User: The target is a harpin HrpZ family protein from Nocardia. Its sequence: MNYDDLVALNDPLEVGTRIAKAALDSQSDGTIESGEEREIAAKLVAWIIDQPPSVVPTPDDIARKSIELIIAEVTLTEITDKLRSGVMDRQERNRTEQGVRDAAEVMASKAKLSTTGATQAEITHAIQQGIEVLVDIYGGSS
The starting binder is a nanobody: DVQLQESGGGLVQAGGSLRLSCAASGSVSDFIVMGWWRQAPGKEREFVARIFINGGTQLADSVKGRFTISIDSAENTLALQMNRLKPEDTAVYYCFAQDLNKYWGQGTQVTVSS

Predicted starting complex, target first:
Amino acid sequence: MNYDDLVALNDPLEVGTRIAKAALDSQSDGTIESGEEREIAAKLVAWIIDQPPSVVPTPDDIARKSIELIIAEVTLTEITDKLRSGVMDRQERNRTEQGVRDAAEVMASKAKLSTTGATQAEITHAIQQGIEVLVDIYGGSS
Amino acid sequence: DVQLQESGGGLVQAGGSLRLSCAASGSVSDFIVMGWWRQAPGKEREFVARIFINGGTQLADSVKGRFTISIDSAENTLALQMNRLKPEDTAVYYCFAQDLNKYWGQGTQVTVSS
Repeated sequence: MNYDDLVALNDPLEVGTRIAKAALDSQSDGTIESGEEREIAAKLVAWIIDQPPSVVPTPDDIARKSIELIIAEVTLTEITDKLRSGVMDRQERNRTEQGVRDAAEVMASKAKLSTTGATQAEITHAIQQGIEVLVDIYGGSS
Repeated sequence: DVQLQESGGGLVQAGGSLRLSCAASGSVSDFIVMGWWRQAPGKEREFVARIFINGGTQLADSVKGRFTISIDSAENTLALQMNRLKPEDTAVYYCFAQDLNKYWGQGTQVTVSS
């Protein structure tokens, strides 16, 4: 995608919609079910709306937020059995969920994206690598 | 790119204590997980303790109640406090950190004499 073309829209919600669609389409091979896609898109829109009026998120900010949300939500779905297993109490489940969300934010911030516009391959790699790492850390390894 | 350096290893009598430290060249707050693994002679490397980005900790059953893992943000170090040491704790202890990549330190020898 071309960030200069996106900035020219002067419409952060339209930018967000386009970037979210590109990021979700990078996972079109069945990783994300359609109900989950809609929830992720809604969370991104909420985040854009919640930004202070003086701070307009850039296309790069929105791309990284989209990657973060997909990593977090897919990871939490992938480890659902562990979270609900009965060997993990409520406090431990909450810590794990927050850990996944905090880690996803860090991973998205470190994703290697082209400064003029993230490519589909870059978005795909960042999401898939992030999910793999977090499922390994939180999902079953100890 | 990231470098980890352990310190604090040595020789100690059974029942004694040691504190290991691991200095990181990057900020400790940027890692998803940091921890300690150890390798005794003739054995595979095994998990000891790890601390997650949100402050949660896990310890191996063999060290629960005796070892404590912590991060010192002011010193930018990971620490392992080892109390009531046993001869079976003798090993090379490796600092570990992970972001998108995994990083290992060079290891520090801990020897617990009976």
Where does it sit?

Reply: It sits on a mostly helical surface, formed by the target's stretches from Arg95 to Ala111 and from Ala126 to Ser142. Structures and outcomes here are all computed predictions, with nothing measured in a lab. Numbering is sequential along each chain and follows no antibody scheme.

In the binder's CDR1, Asp30 meets target Lys110, and Ile32 lies against target Ala103, Met107, Leu134 and Ile137. CDR2 contributes Phe52, Ile53 and Asn54, and CDR3 contributes Gln98, Asp99 and Leu100. Each design is built on and compared with the template, meaning the best design so far.

User: How would binding shift if the binder took on Phe52 to Tyr?

Reply: It is not predicted to shift. Either ring rests on target Ile137 and Tyr138, so the added hydroxyl seems to matter little. Binder Asp30 loses its backbone hydrogen bond to target Lys110. The template keeps Phe52.

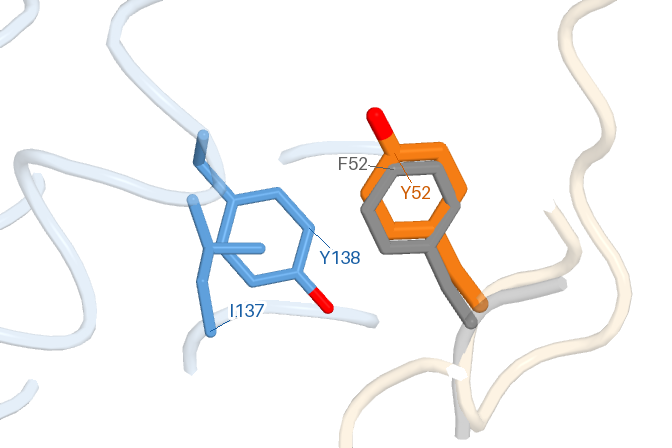
Phe52 to Tyr beside target Ile137 and Tyr138, with the old side chain gray, the new one orange and target residues blue. The close-ups each come from a single predicted structure, whose polar contacts are dashed; the text goes by what most predictions agree on, which may be fewer bonds.

User: True or false: with Phe52 to Asp, the binder no longer binds as well as the template.

Reply: False; it is predicted to bind about as well. Aspartate trades the ring's packing for a hydrogen bond to target Tyr138, while binder Asn54 switches its hydrogen bond from target Arg95 to Asp102. Polar contacts may offset the lost packing. The template is unchanged.

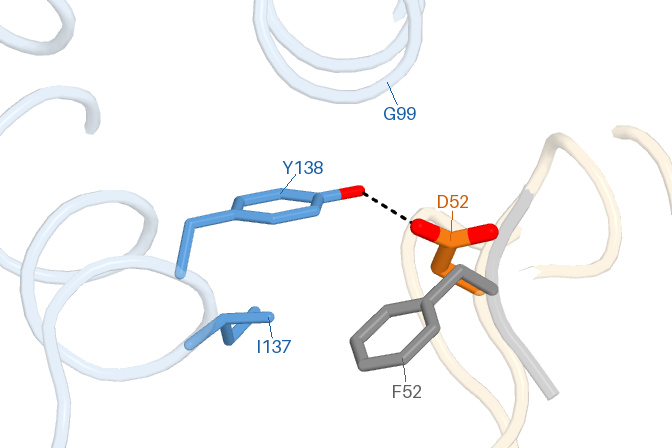
Phe52 to Asp, with target Gly99, Ile137 and Tyr138.

User: If I skip Phe52 to Leu with Ile53 to Tyr, am I missing a better binder?

Reply: No, predicted binding declines sharply. In the template, Ile53 lies against target Ala103 and Val106. Tyrosine may be too bulky there, but this design cannot be placed reliably, and neither CDR2 mutation can be singled out.

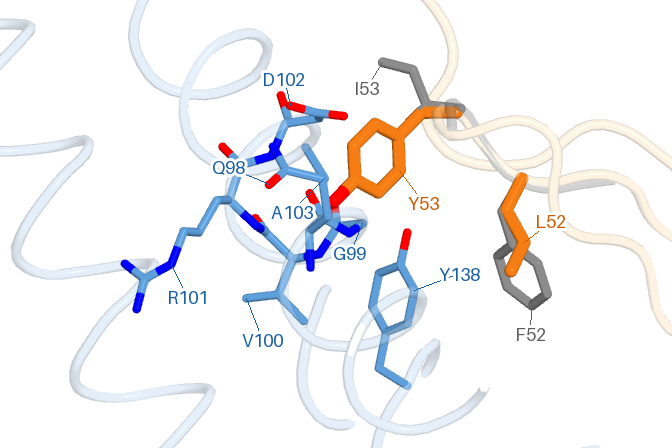
Phe52 to Leu and Ile53 to Tyr, laid onto the template's pose near target Asp102, Ala103 and Tyr138.

User: So if I introduce Val33 to Thr and Phe52 to Met, does binding go down?

Reply: Yes, it is expected to drop. Val33 in CDR1 only grazes target Ile137, which the Phe52 ring also covers. Adding a hydroxyl and removing the ring might suit that nonpolar spot less well, though the new pose is too uncertain to tell.

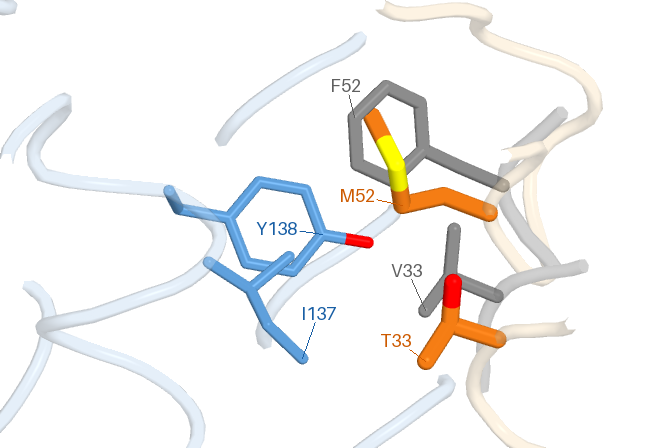
Val33 to Thr and Phe52 to Met, with target Ile137 and Tyr138.

User: Is the binder worse than the template after Phe52 to Leu and Leu100 to Phe?

Reply: No, it is predicted to bind far better. Leu52 still rests on target Ile137 and Tyr138. Where Leu100 reaches target Met107 and Gln129, Phe100 also covers Lys110, Ala111, His125 and Ala126, and makes a backbone hydrogen bond to Gln129. Binder Asp30 lets go of target Lys110. The broad ring plausibly fills the space between the helices better, although the two mutations share the result. This design becomes the template.

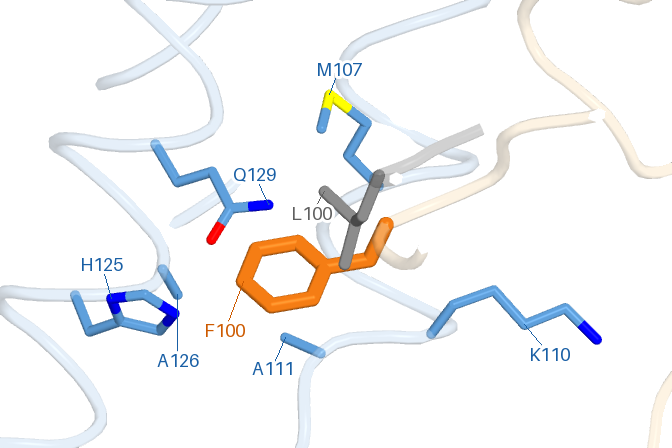
Leu100 to Phe among target Met107, Lys110, Ala111, His125, Ala126 and Gln129.

User: What would Arg50 to His do to binding?

Reply: It is expected to weaken. Arg50 in CDR2 brushes target Asp136 and Ile137, whereas histidine makes no lasting contact. Arginine's reach and its positive charge near the aspartate may both be useful.

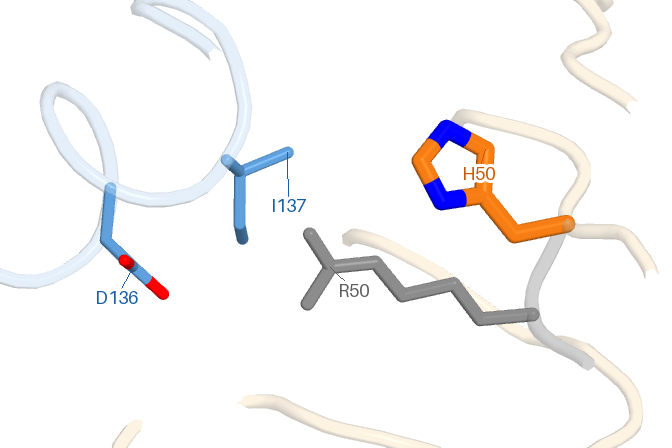
Arg50 to His, with target Asp136 and Ile137.

User: True or false: Leu52 to Val with Gly55 to Asp falls short of the template.

Reply: True, modelled binding is weaker. The shorter valine keeps target Tyr138 but loses Ile137. Asp55 gains a contact with Tyr138 that glycine lacks, while binder Asn54 loses its hydrogen bond to target Arg95. Replacing a flexible glycine may disturb CDR2, but either mutation could be responsible.

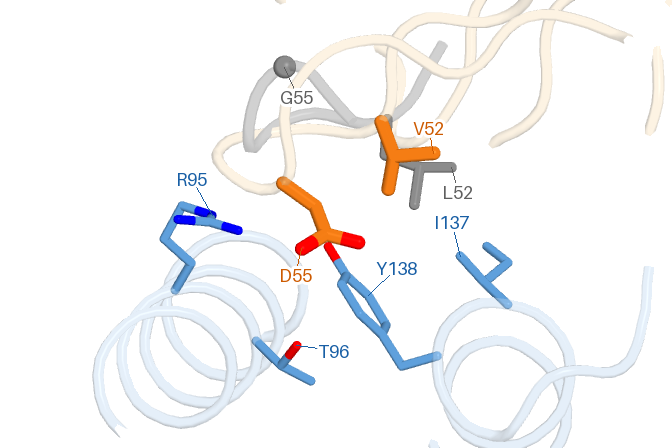
Leu52 to Val and Gly55 to Asp, with target Arg95, Ile137 and Tyr138.

User: Would leaving Ile53 to Leu off the panel mean missing a better binder?

Reply: No, computed binding falls steeply. Leucine keeps isoleucine's contacts with target Asp102 and Ala103 and adds Val106, so the contacts do not explain the loss. Isoleucine's branching close to the backbone may help shape the loop.

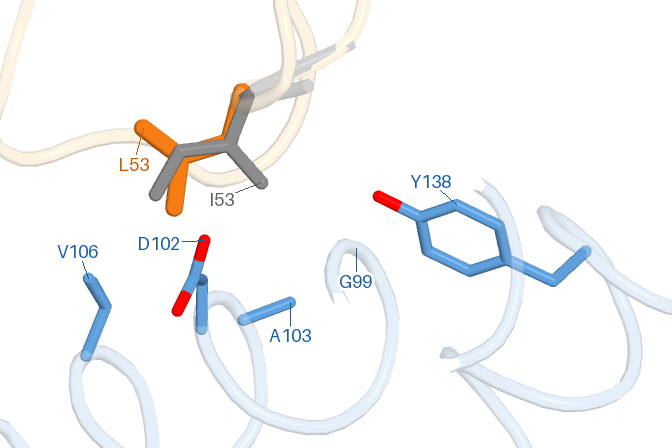
Ile53 to Leu, with target Asp102, Ala103 and Val106.

User: If I introduce Phe100 to Lys, does binding go down?

Reply: Yes, it is predicted to drop a long way, and no dependable pose emerges. Lysine gives up the ring's broad packing and would bring a positive charge near target Lys110, both plausible costs.

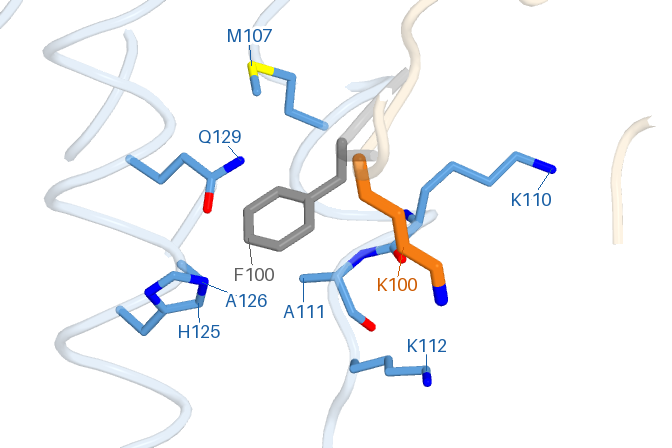
Phe100 to Lys, laid onto the template's pose near target Met107, Lys110 and Gln129.

User: Does Ile32 to Leu with Ile53 to Leu make a worse binder than the template?

Reply: Yes, a far worse one in the prediction. The template's Ile32 sits against target Ala103, Val106 and Met107, but where the leucines would sit is unclear. Ile53 to Leu is already costly alone, so this says little about Leu32.

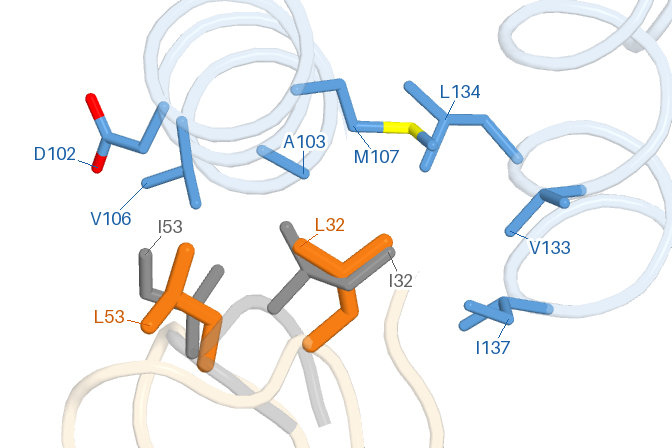
Ile32 to Leu and Ile53 to Leu, with target Asp102, Ala103, Val106 and Met107.

User: How would binding respond to Leu52 to Met with Phe100 to Leu?

Reply: It is predicted to weaken greatly, and the binder finds no convincing position. Returning to Leu100 presumably gives up the ring's reach to target Ala111 and Ala126, though a more flexible methionine beside target Ile137 and Tyr138 may also contribute.

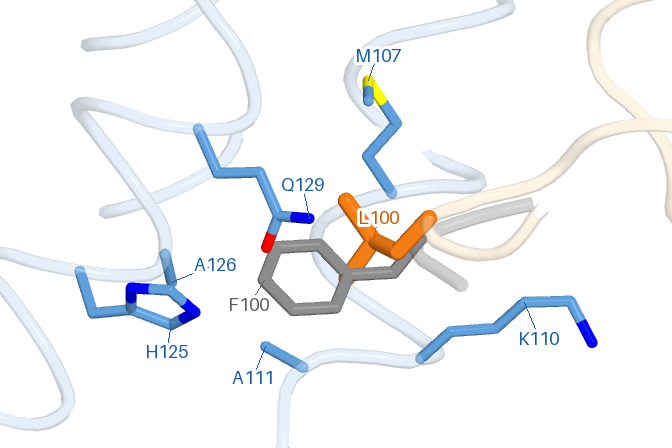
Phe100 to Leu, with target Met107, Ala111, Ala126 and Gln129.

User: True or false: with Asn54 to Ile and Gln98 to Met, the binder binds less well than the template.

Reply: True, it is expected to bind much less well. Binder Asn54 lies on target Gly99 and forms a hydrogen bond to the backbone of target Arg95, which an isoleucine side chain cannot make. Binder Gln98 only skims target Val133. Losing the amide at 54 is a plausible cost, but the new pose is unreliable and neither mutation is tested alone.

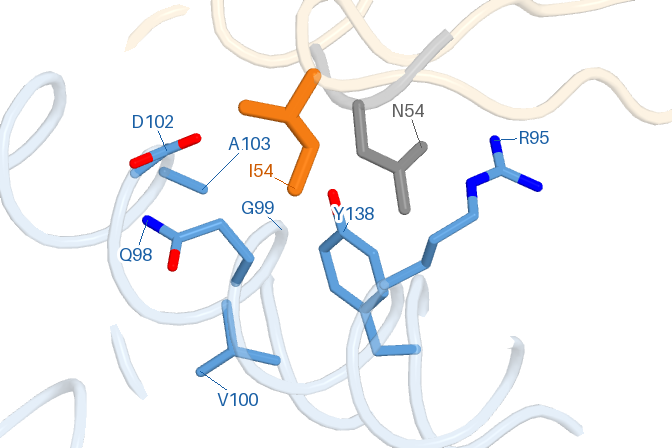
Asn54 to Ile, laid onto the template's pose near target Arg95, Gly99 and Asp102.

User: If I leave out Gln98 to Tyr with Phe100 to Leu, do I miss a better binder?

Reply: No, modelled binding declines sharply. In the template, Gln98 has little contact with the target, while Phe100 spans both helices. The new arrangement is uncertain, but a ring at 98 apparently cannot stand in for the one at 100.

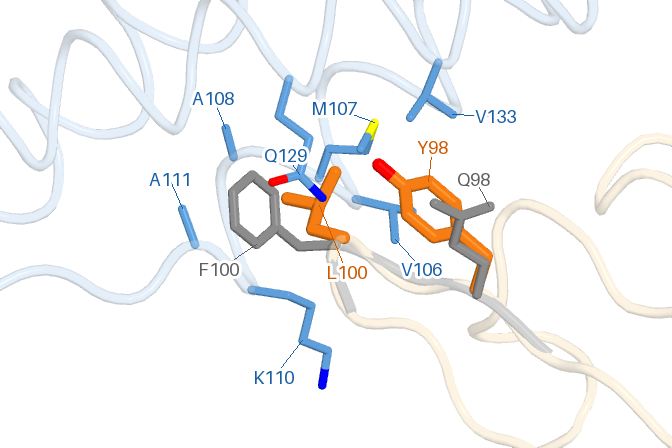
Gln98 to Tyr and Phe100 to Leu, laid onto the template's pose near target Met107, Lys110, Gln129 and Val133.

User: So if I introduce Asp99 to Tyr, does binding go down?

Reply: Yes, the predicted drop is large. Both versions of this CDR3 residue lie against target Lys110, but only aspartate offers the lysine an opposite charge. Next door, binder Phe100 loses target His125 and Ala126, and binder Leu52 slips off target Ile137. The bulky tyrosine may both remove a charge attraction and unseat its neighbour.

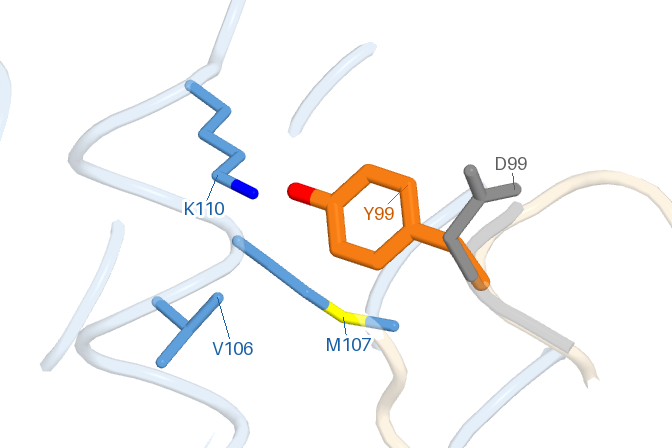
Asp99 to Tyr, with the template laid onto the new pose near target Val106, Met107 and Lys110.

User: Is the binder worse than the template after Gln98 to Arg?

Reply: Yes, it is computed to bind worse. Where glutamine just brushes target Val133, arginine forms a salt bridge with target Asp136. A few contacts appear elsewhere too, but binder Leu52 loses target Ile137 and binder Phe100 loses target His125. These shifts do not clearly explain the decline, and they show that a new salt bridge need not improve a design.

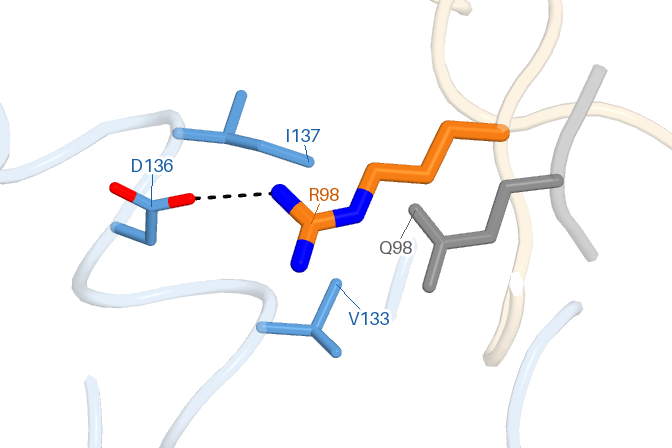
Gln98 to Arg, with target Val133, Asp136 and Ile137.

User: How would binding shift if the binder took on Ile32 to Val?

Reply: It is predicted to strengthen. Valine is one carbon smaller, yet still rests on target Ala103, Val106 and Met107. Binder Arg50 gains a hydrogen bond to the backbone of target Ile137, and binder Ile53 reaches target Val106, though Phe100 loses target His125. The smaller side chain may let CDR1 and CDR2 settle more snugly on the helices. This design becomes the template.

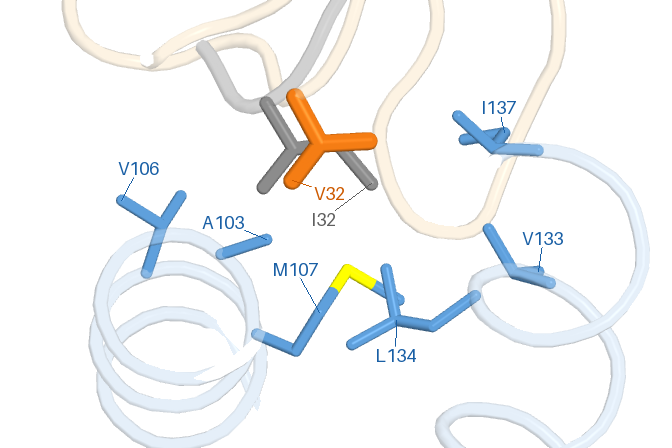
Ile32 to Val, with target Ala103, Val106, Met107 and Ile137.

User: True or false: with Val32 to Phe and Ile53 to Tyr, the binder no longer binds as well as the template.

Reply: True, predicted binding is far weaker. In the template, both compact side chains press on the same helix, sharing target Ala103 and Val106. Two aromatic rings probably crowd that surface, although there is no trustworthy pose to confirm it and their effects cannot be separated.

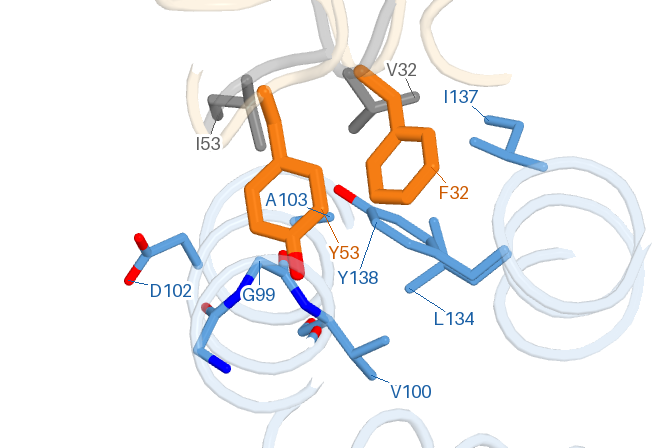
Val32 to Phe and Ile53 to Tyr, laid onto the template's pose near target Asp102, Ala103, Leu134 and Ile137.

User: Would dropping Val32 to Tyr from the panel mean missing a better binder?

Reply: No, binding is expected to fall steeply. Valine fits against target Ala103, Val106 and Met107, whereas the tyrosine design cannot be placed with any certainty. Here the mutation stands alone, which supports the idea that position 32 has too little room for a ring. The template keeps Val32.

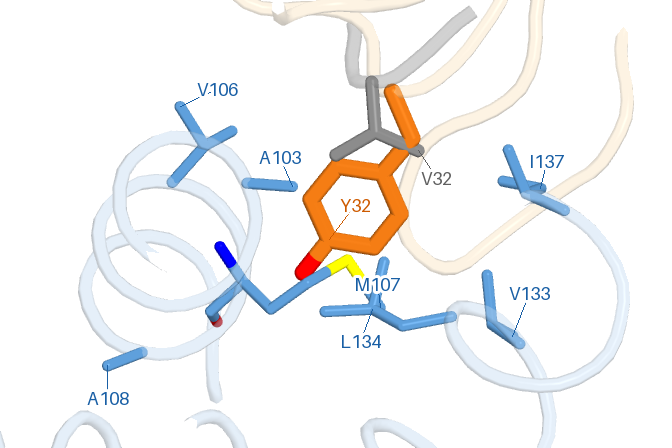
Val32 to Tyr, laid onto the template's pose near target Ala103, Val106, Met107 and Leu134.

User: Which design comes out best overall?

Reply: The one carrying Ile32 to Val, Phe52 to Leu and Leu100 to Phe. It is predicted to bind far better than the starting nanobody, with moderate confidence in the modelled interface. Its sequence: DVQLQESGGGLVQAGGSLRLSCAASGSVSDFVVMGWWRQAPGKEREFVARILINGGTQLADSVKGRFTISIDSAENTLALQMNRLKPEDTAVYYCFAQDFNKYWGQGTQVTVSS

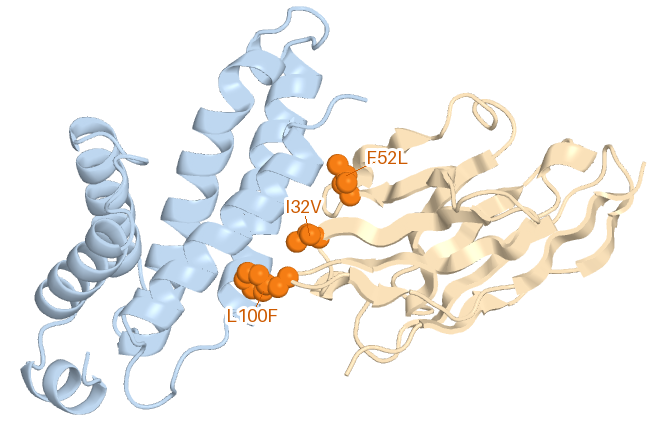
The whole final complex, with the target pale blue, the binder pale orange and the side chains that differ from the start as orange spheres.

User: What does this target want from a binder?

Reply: The predictions favor nonpolar side chains of the right size on its helices. That means a broad phenylalanine at binder position 100, spanning target Met107 and Gln129, and a small valine at 32 on target Ala103, Val106 and Met107. At 53 they favor isoleucine, where even leucine is costly. Position 52, beside target Ile137 and Tyr138, is more tolerant: the best design has leucine, while phenylalanine, tyrosine and aspartate fare alike in the starting binder.

Around this core, the predictions favor keeping binder Arg50 by the backbone of target Ile137, binder Asp99 by target Lys110 and, less certainly, binder Asn54 by the backbone of target Arg95. They argue against aromatic rings at 32, tyrosine at 99, lysine at 100 and arginine at 98. Tyrosine at 53, methionine at 52 and a return to leucine at 100 also look unfavorable, though each of those mutations appears only alongside another.